User: What surface does this minibinder cover on its target, the RNA 3'-terminal phosphate cyclase-like protein from Eumetazoa?

Target: MAPRREDILEYDGCNFLRQRLLLSTLSGKPVRVKGIRSDDNEPGLREFEVNLIRLLDKLTNGSTIEVNETGTSLYYQPGLLIGGTLEHECCKQRGIGYYLEVLLGLGPFCKKPLSIILRGVTNNETDPSVDSVKLSAMPTLKKFLIVDDGMEFKINKRGMAPEGGGEVFFRCPNLKQLRPLVFLNPGKIKRIRGTAYAARVSPAIANRIIDAAKGVLLKFL

Starting binder: GDDDYVVYLTKAYNPVEEENTLVFIIVPKDPSLRGSITEEDYATETEDPDGVDAAAIDLVTVN

Advisor: It lies along the target strand from R191 to A199, pairing backbone to backbone, and covers neighboring helices and loops. The structures here are modeled, so every binding effect is a prediction, not a measurement.

User: Binder L59, in the helix, touches target I192 and L217. Is L59A a gain or a loss for binding?

Advisor: Seemingly neither; a predicted wash. Alanine touches target R191 instead, suggesting that the leucine's greasy contacts are dispensable.

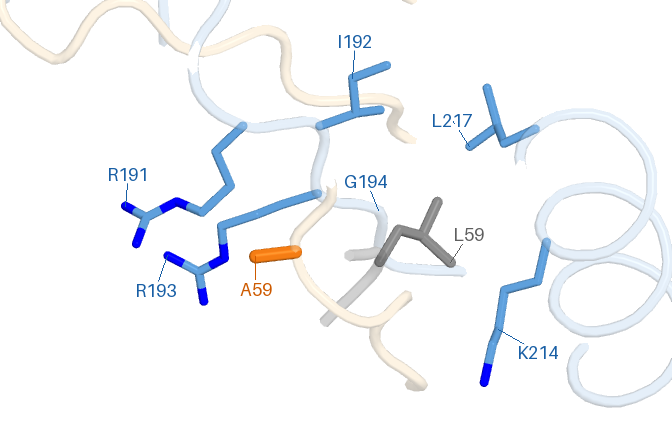
L59A near target R191, I192 and L217, with the old side chain gray, the new one orange and target residues blue. These views use one predicted model apiece and draw its polar contacts as dashes; the discussion ignores those that don't recur across predictions.

User: Is L59K, putting a charge in that same leucine's place, an upgrade?

Advisor: No, more of a predicted sidegrade. Lysine finds no lasting partner, and binder I57 leaves target K214. This part of the helix probably contributes little.

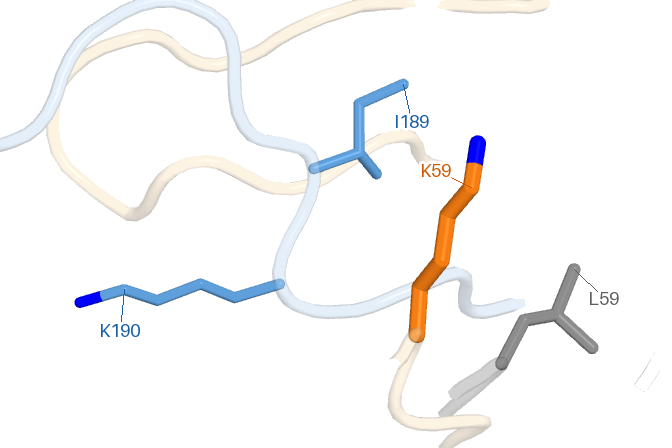
L59K near target I189 and K190, with the old binder overlaid on the new pose.

User: Binder I25, in the second strand, rests against target R158, M160 and Y197. Would you expect I25D to loosen the hold?

Advisor: Yes, the predicted hold loosens. No reliable pose emerges, but a short, charged aspartate probably suits the methionine and aromatic ring poorly, even with an arginine nearby.

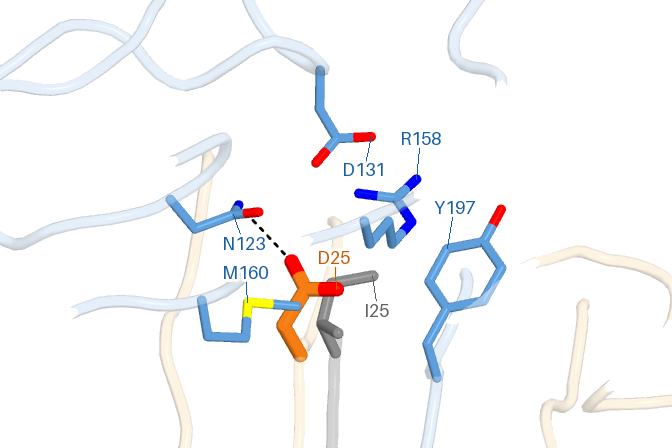
I25D beside target R158, M160 and Y197.

User: Binder loop residue P31 meets target P162. P31Y: good idea or bad idea?

Advisor: Bad idea; predicted binding drops. The binder's placement is too uncertain to read contacts from. Proline may hold the loop in a shape that the larger, more flexible tyrosine cannot maintain.

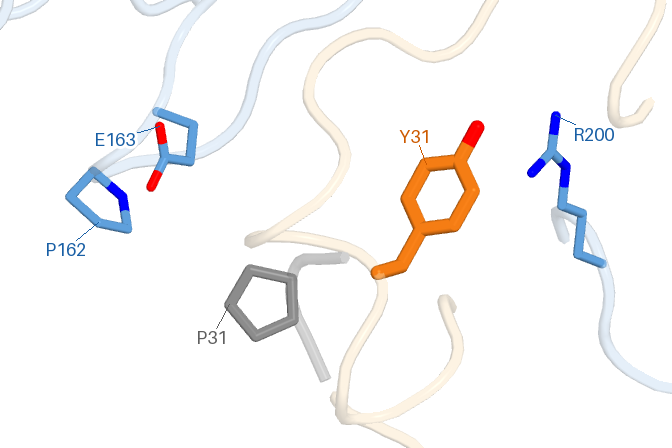
P31Y beside target P162, E163 and R200.

User: Binder A12, in the first strand, touches target L135. Is A12V a gain or a loss?

Advisor: A predicted loss. The model gives no trustworthy arrangement, though a branched side chain may crowd the target helix here.

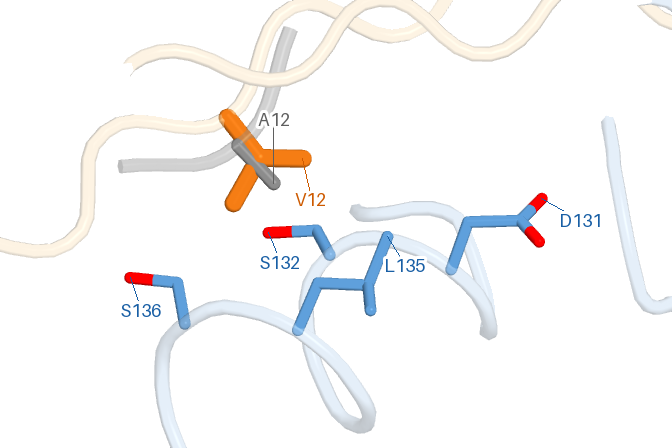
A12V beside target S132, L135 and S136.

User: Binder N20, in the second strand, makes backbone hydrogen bonds with target R191 and R193. Is N20G an upgrade?

Advisor: Yes, a predicted upgrade, and this design becomes the parent sequence. Glycine keeps those bonds, while binder Y42 loses touch with target A199. The contacts don't explain the gain; perhaps removing the side chain eases strand pairing.

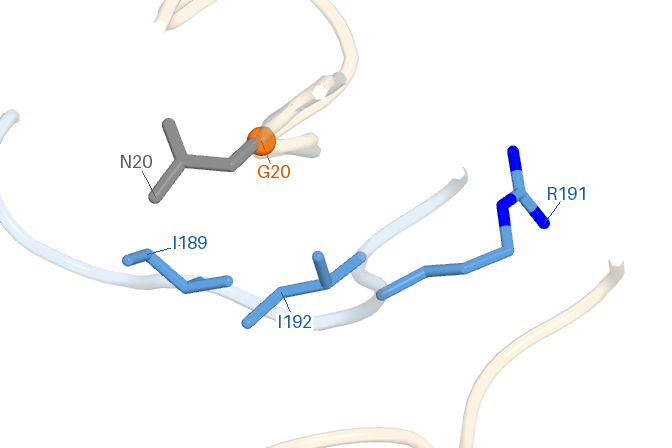
N20G beside target I189, R191 and I192.

User: Would you expect I25L, at the binder position against target R158, M160 and Y197, to loosen the hold?

Advisor: No, the modeled hold is about unchanged. Leucine keeps R158 and M160 but not Y197. Among other shifts, binder R34 gains a salt bridge to target E163, and binder P31 leaves target P162. Given the aspartate result, hydrophobic character seems to matter more than exact shape. The parent sequence keeps isoleucine.

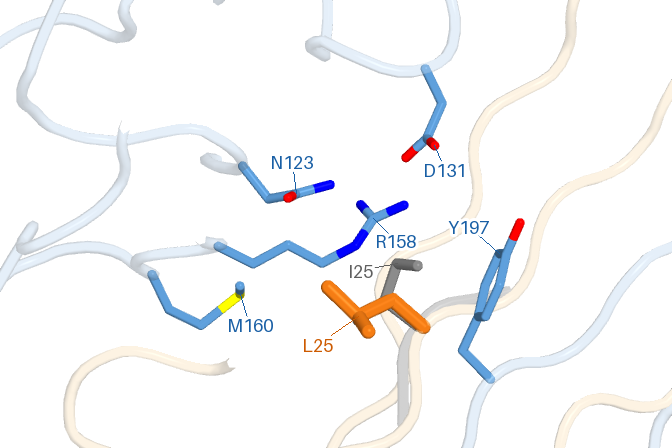
I25L beside target R158, M160 and Y197.

User: Binder E18, in the second strand, touches target K188 and forms a salt bridge and backbone bond with target K190. E18K: good idea or bad?

Advisor: Neither, really. Predicted binding holds steady. Lysine still touches K190 and bonds to its backbone, but the salt bridge and K188 contact go, as does binder Y13's bond to K188. The charge pair apparently adds little.

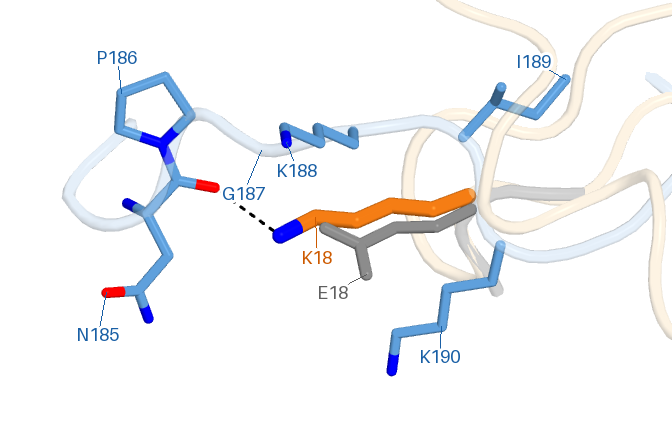
E18K beside target K188 and K190.

User: In the parent sequence, binder loop residue D53 touches target P203 and pairs with target A198 through the backbone. Is D53Y a gain or a loss?

Advisor: Seemingly a wash in the predictions. Tyrosine keeps both, reaches target A206 and N207, and hydrogen-bonds to N207. Losses elsewhere may offset this: binder I26 leaves A198, and binder S36 loses its bond to target G165.

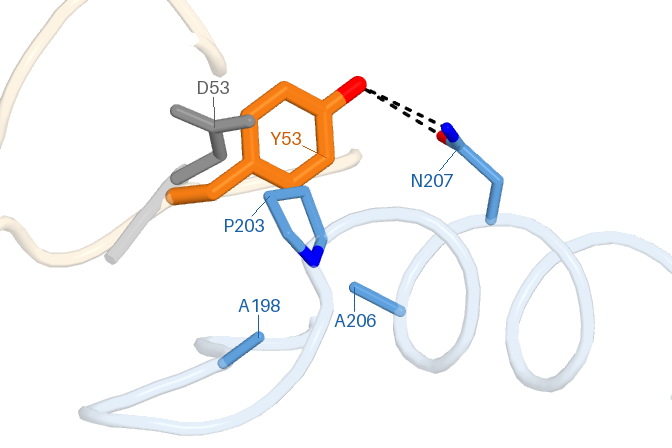
D53Y beside target A198, P203, A206 and N207.

User: Binder L59 now lies against target I192, R193, K214 and L217, with a backbone bond to I192. Is L59V an upgrade?

Advisor: No, a computed sidegrade. Valine retains only L217. Like alanine and lysine, it suggests that this position asks little of its side chain.

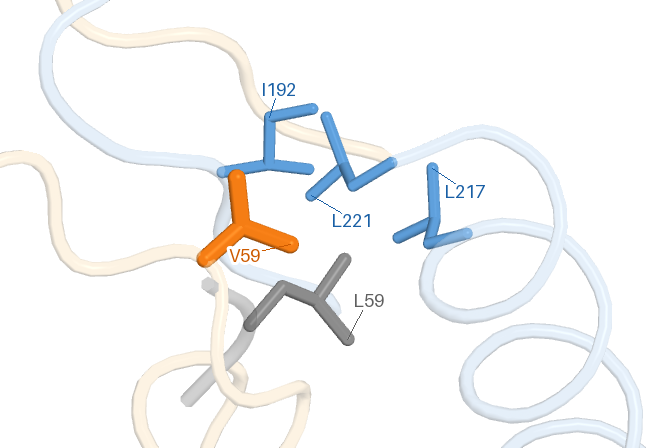
L59V near target I192, L217 and L221, with the old binder overlaid on the new pose.

User: Binder loop residue V62 shares a backbone bond with target K190. Would you expect V62L to loosen the hold?

Advisor: No, the expected hold is much the same. Leucine has no persistent contact, while binder V7 meets target I209 and binder Y42 regains target A199, possibly compensating.

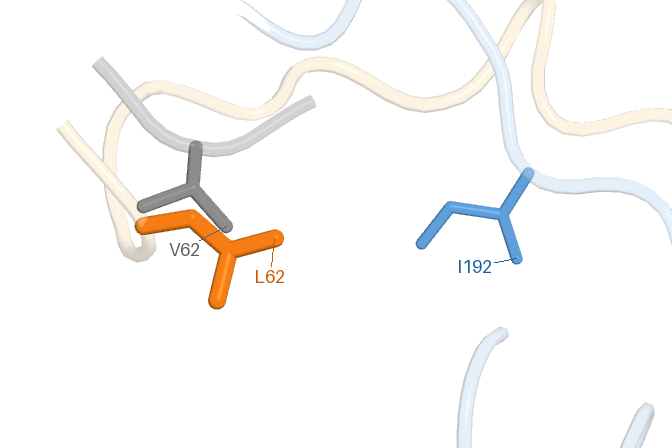
V62L near target I192, with the old binder overlaid on the new pose.

User: Binder V60, in the helix, touches target L218 and L221. V60L: good idea or bad?

Advisor: Neither; computed binding stays level. Leucine keeps L221, drops L218 and gains a backbone bond with target I192, apparently an even trade.

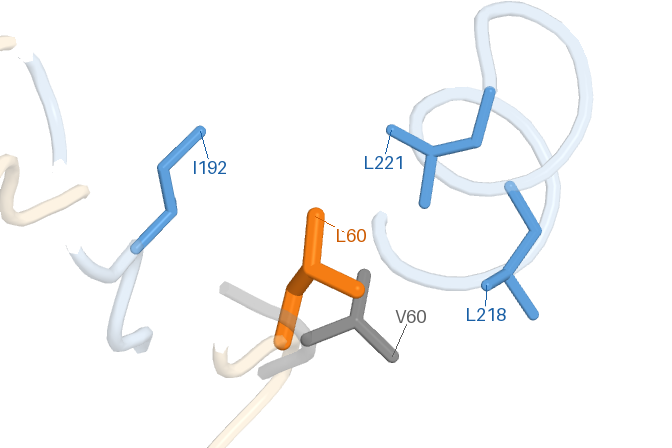
V60L beside target I192, L218 and L221.

User: Binder A12 still sits against target L135. Is A12L a gain or a loss?

Advisor: A loss, by the predictions. Leucine touches target S132 as well as L135, but binder Y13, N14 and E19 lose interactions with target K188, P139 and R191, respectively. As with valine, extra bulk probably disturbs how the strand sits.

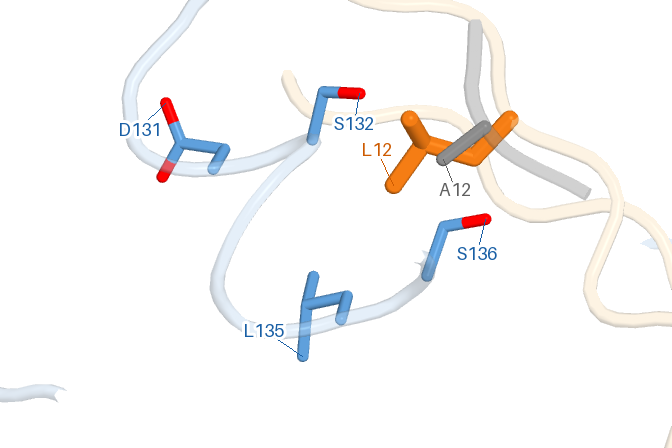
A12L beside target S132, L135 and S136.

User: Is V60F, putting an aromatic ring where the binder's valine meets target L218 and L221, an upgrade?

Advisor: Yes, a modeled upgrade, and it joins N20G in the parent sequence. Phenylalanine rests on target I192 instead. A binder loop also exchanges hydrogen bonds, with L33 and G35 now engaging target R200, and R34 pairing with target M160. The ring may cover the hydrophobic surface better than valine or leucine, though the loop could contribute.

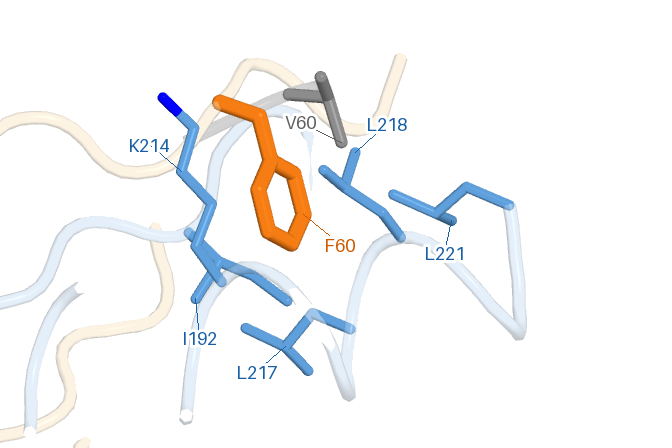
V60F beside target I192, L217, L218 and L221.

User: Binder loop residue I37 touches target R158 and A199 and bonds to the R158 backbone. Would you expect I37V to loosen the hold?

Advisor: Yes, it is predicted to loosen. Valine keeps only the backbone bond, and those new bonds from binder L33, R34 and G35 disappear. Isoleucine's extra carbon may help seat the whole loop.

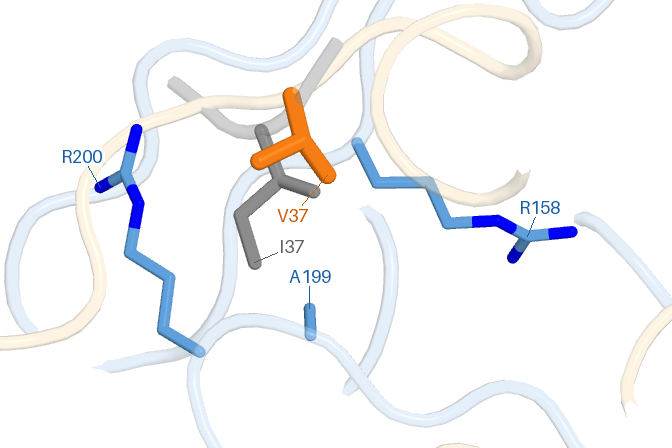
I37V beside target R158, A199 and R200.

User: Binder P49, in the third strand, has no consistent target contact. P49V: good idea or bad?

Advisor: Good idea; predicted affinity rises, and the replacement enters the parent sequence. The pose shifts, with valine bonding to the backbone of target I192 and nestling against target L217 and L221. Binder T44 gains target Y197, while binder E18 loses its salt bridge to target K190. Proline lacks a backbone amide hydrogen, so valine probably permits fuller strand pairing while adding hydrophobic contact.

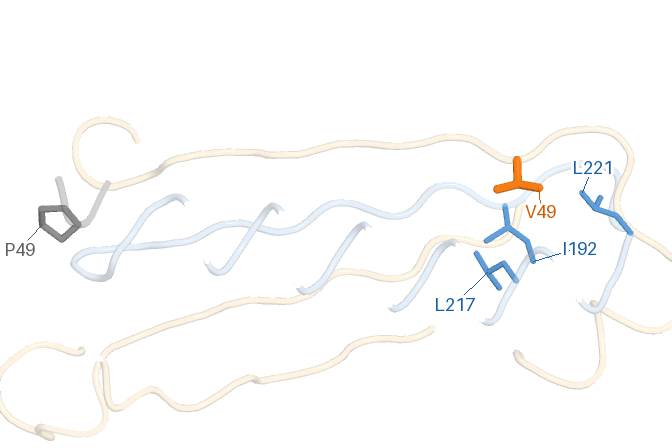
P49V near target I192, L217 and L221, with the old binder overlaid on the new pose.

User: Which design is best overall?

Advisor: The one carrying N20G, V60F and P49V. It is predicted to bind far better than the start, with a confidently modeled interface.

Final binder: GDDDYVVYLTKAYNPVEEEGTLVFIIVPKDPSLRGSITEEDYATETEDVDGVDAAAIDLFTVN

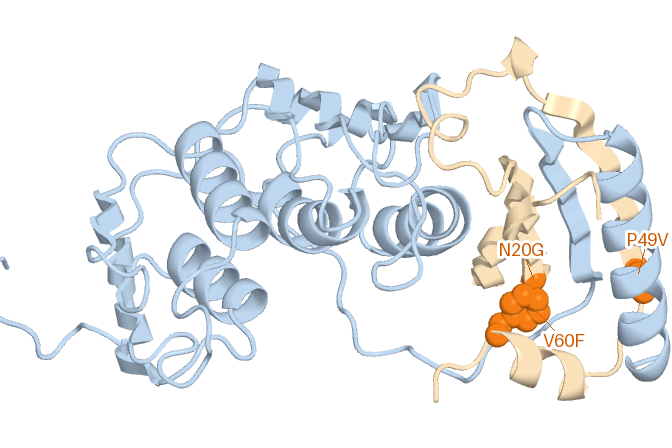
The final complex, with the target pale blue, the binder pale orange and side chains that differ from the start as orange spheres.

User: What does this target want from a binder?

Advisor: The predictions favor strand pairing backed by hydrophobic side chains. The binder's second strand bonds along target K190 to A199 through positions 18, 20, 22, 24 and 26, with F24 and I26 against target I209. Its third strand pairs through positions 43, 45, 47 and 49.

On the binder, they favor glycine at 20, valine over proline at 49, an aromatic ring at 60, small alanine at 12, isoleucine or leucine at 25, proline at 31 and isoleucine at 37. Positions 18, 53, 59 and 62 tolerate the replacements tried, though those comparisons precede the pose shift with P49V.

They argue against bulk at 12, aspartate at 25, tyrosine at 31 and a shorter side chain at 37.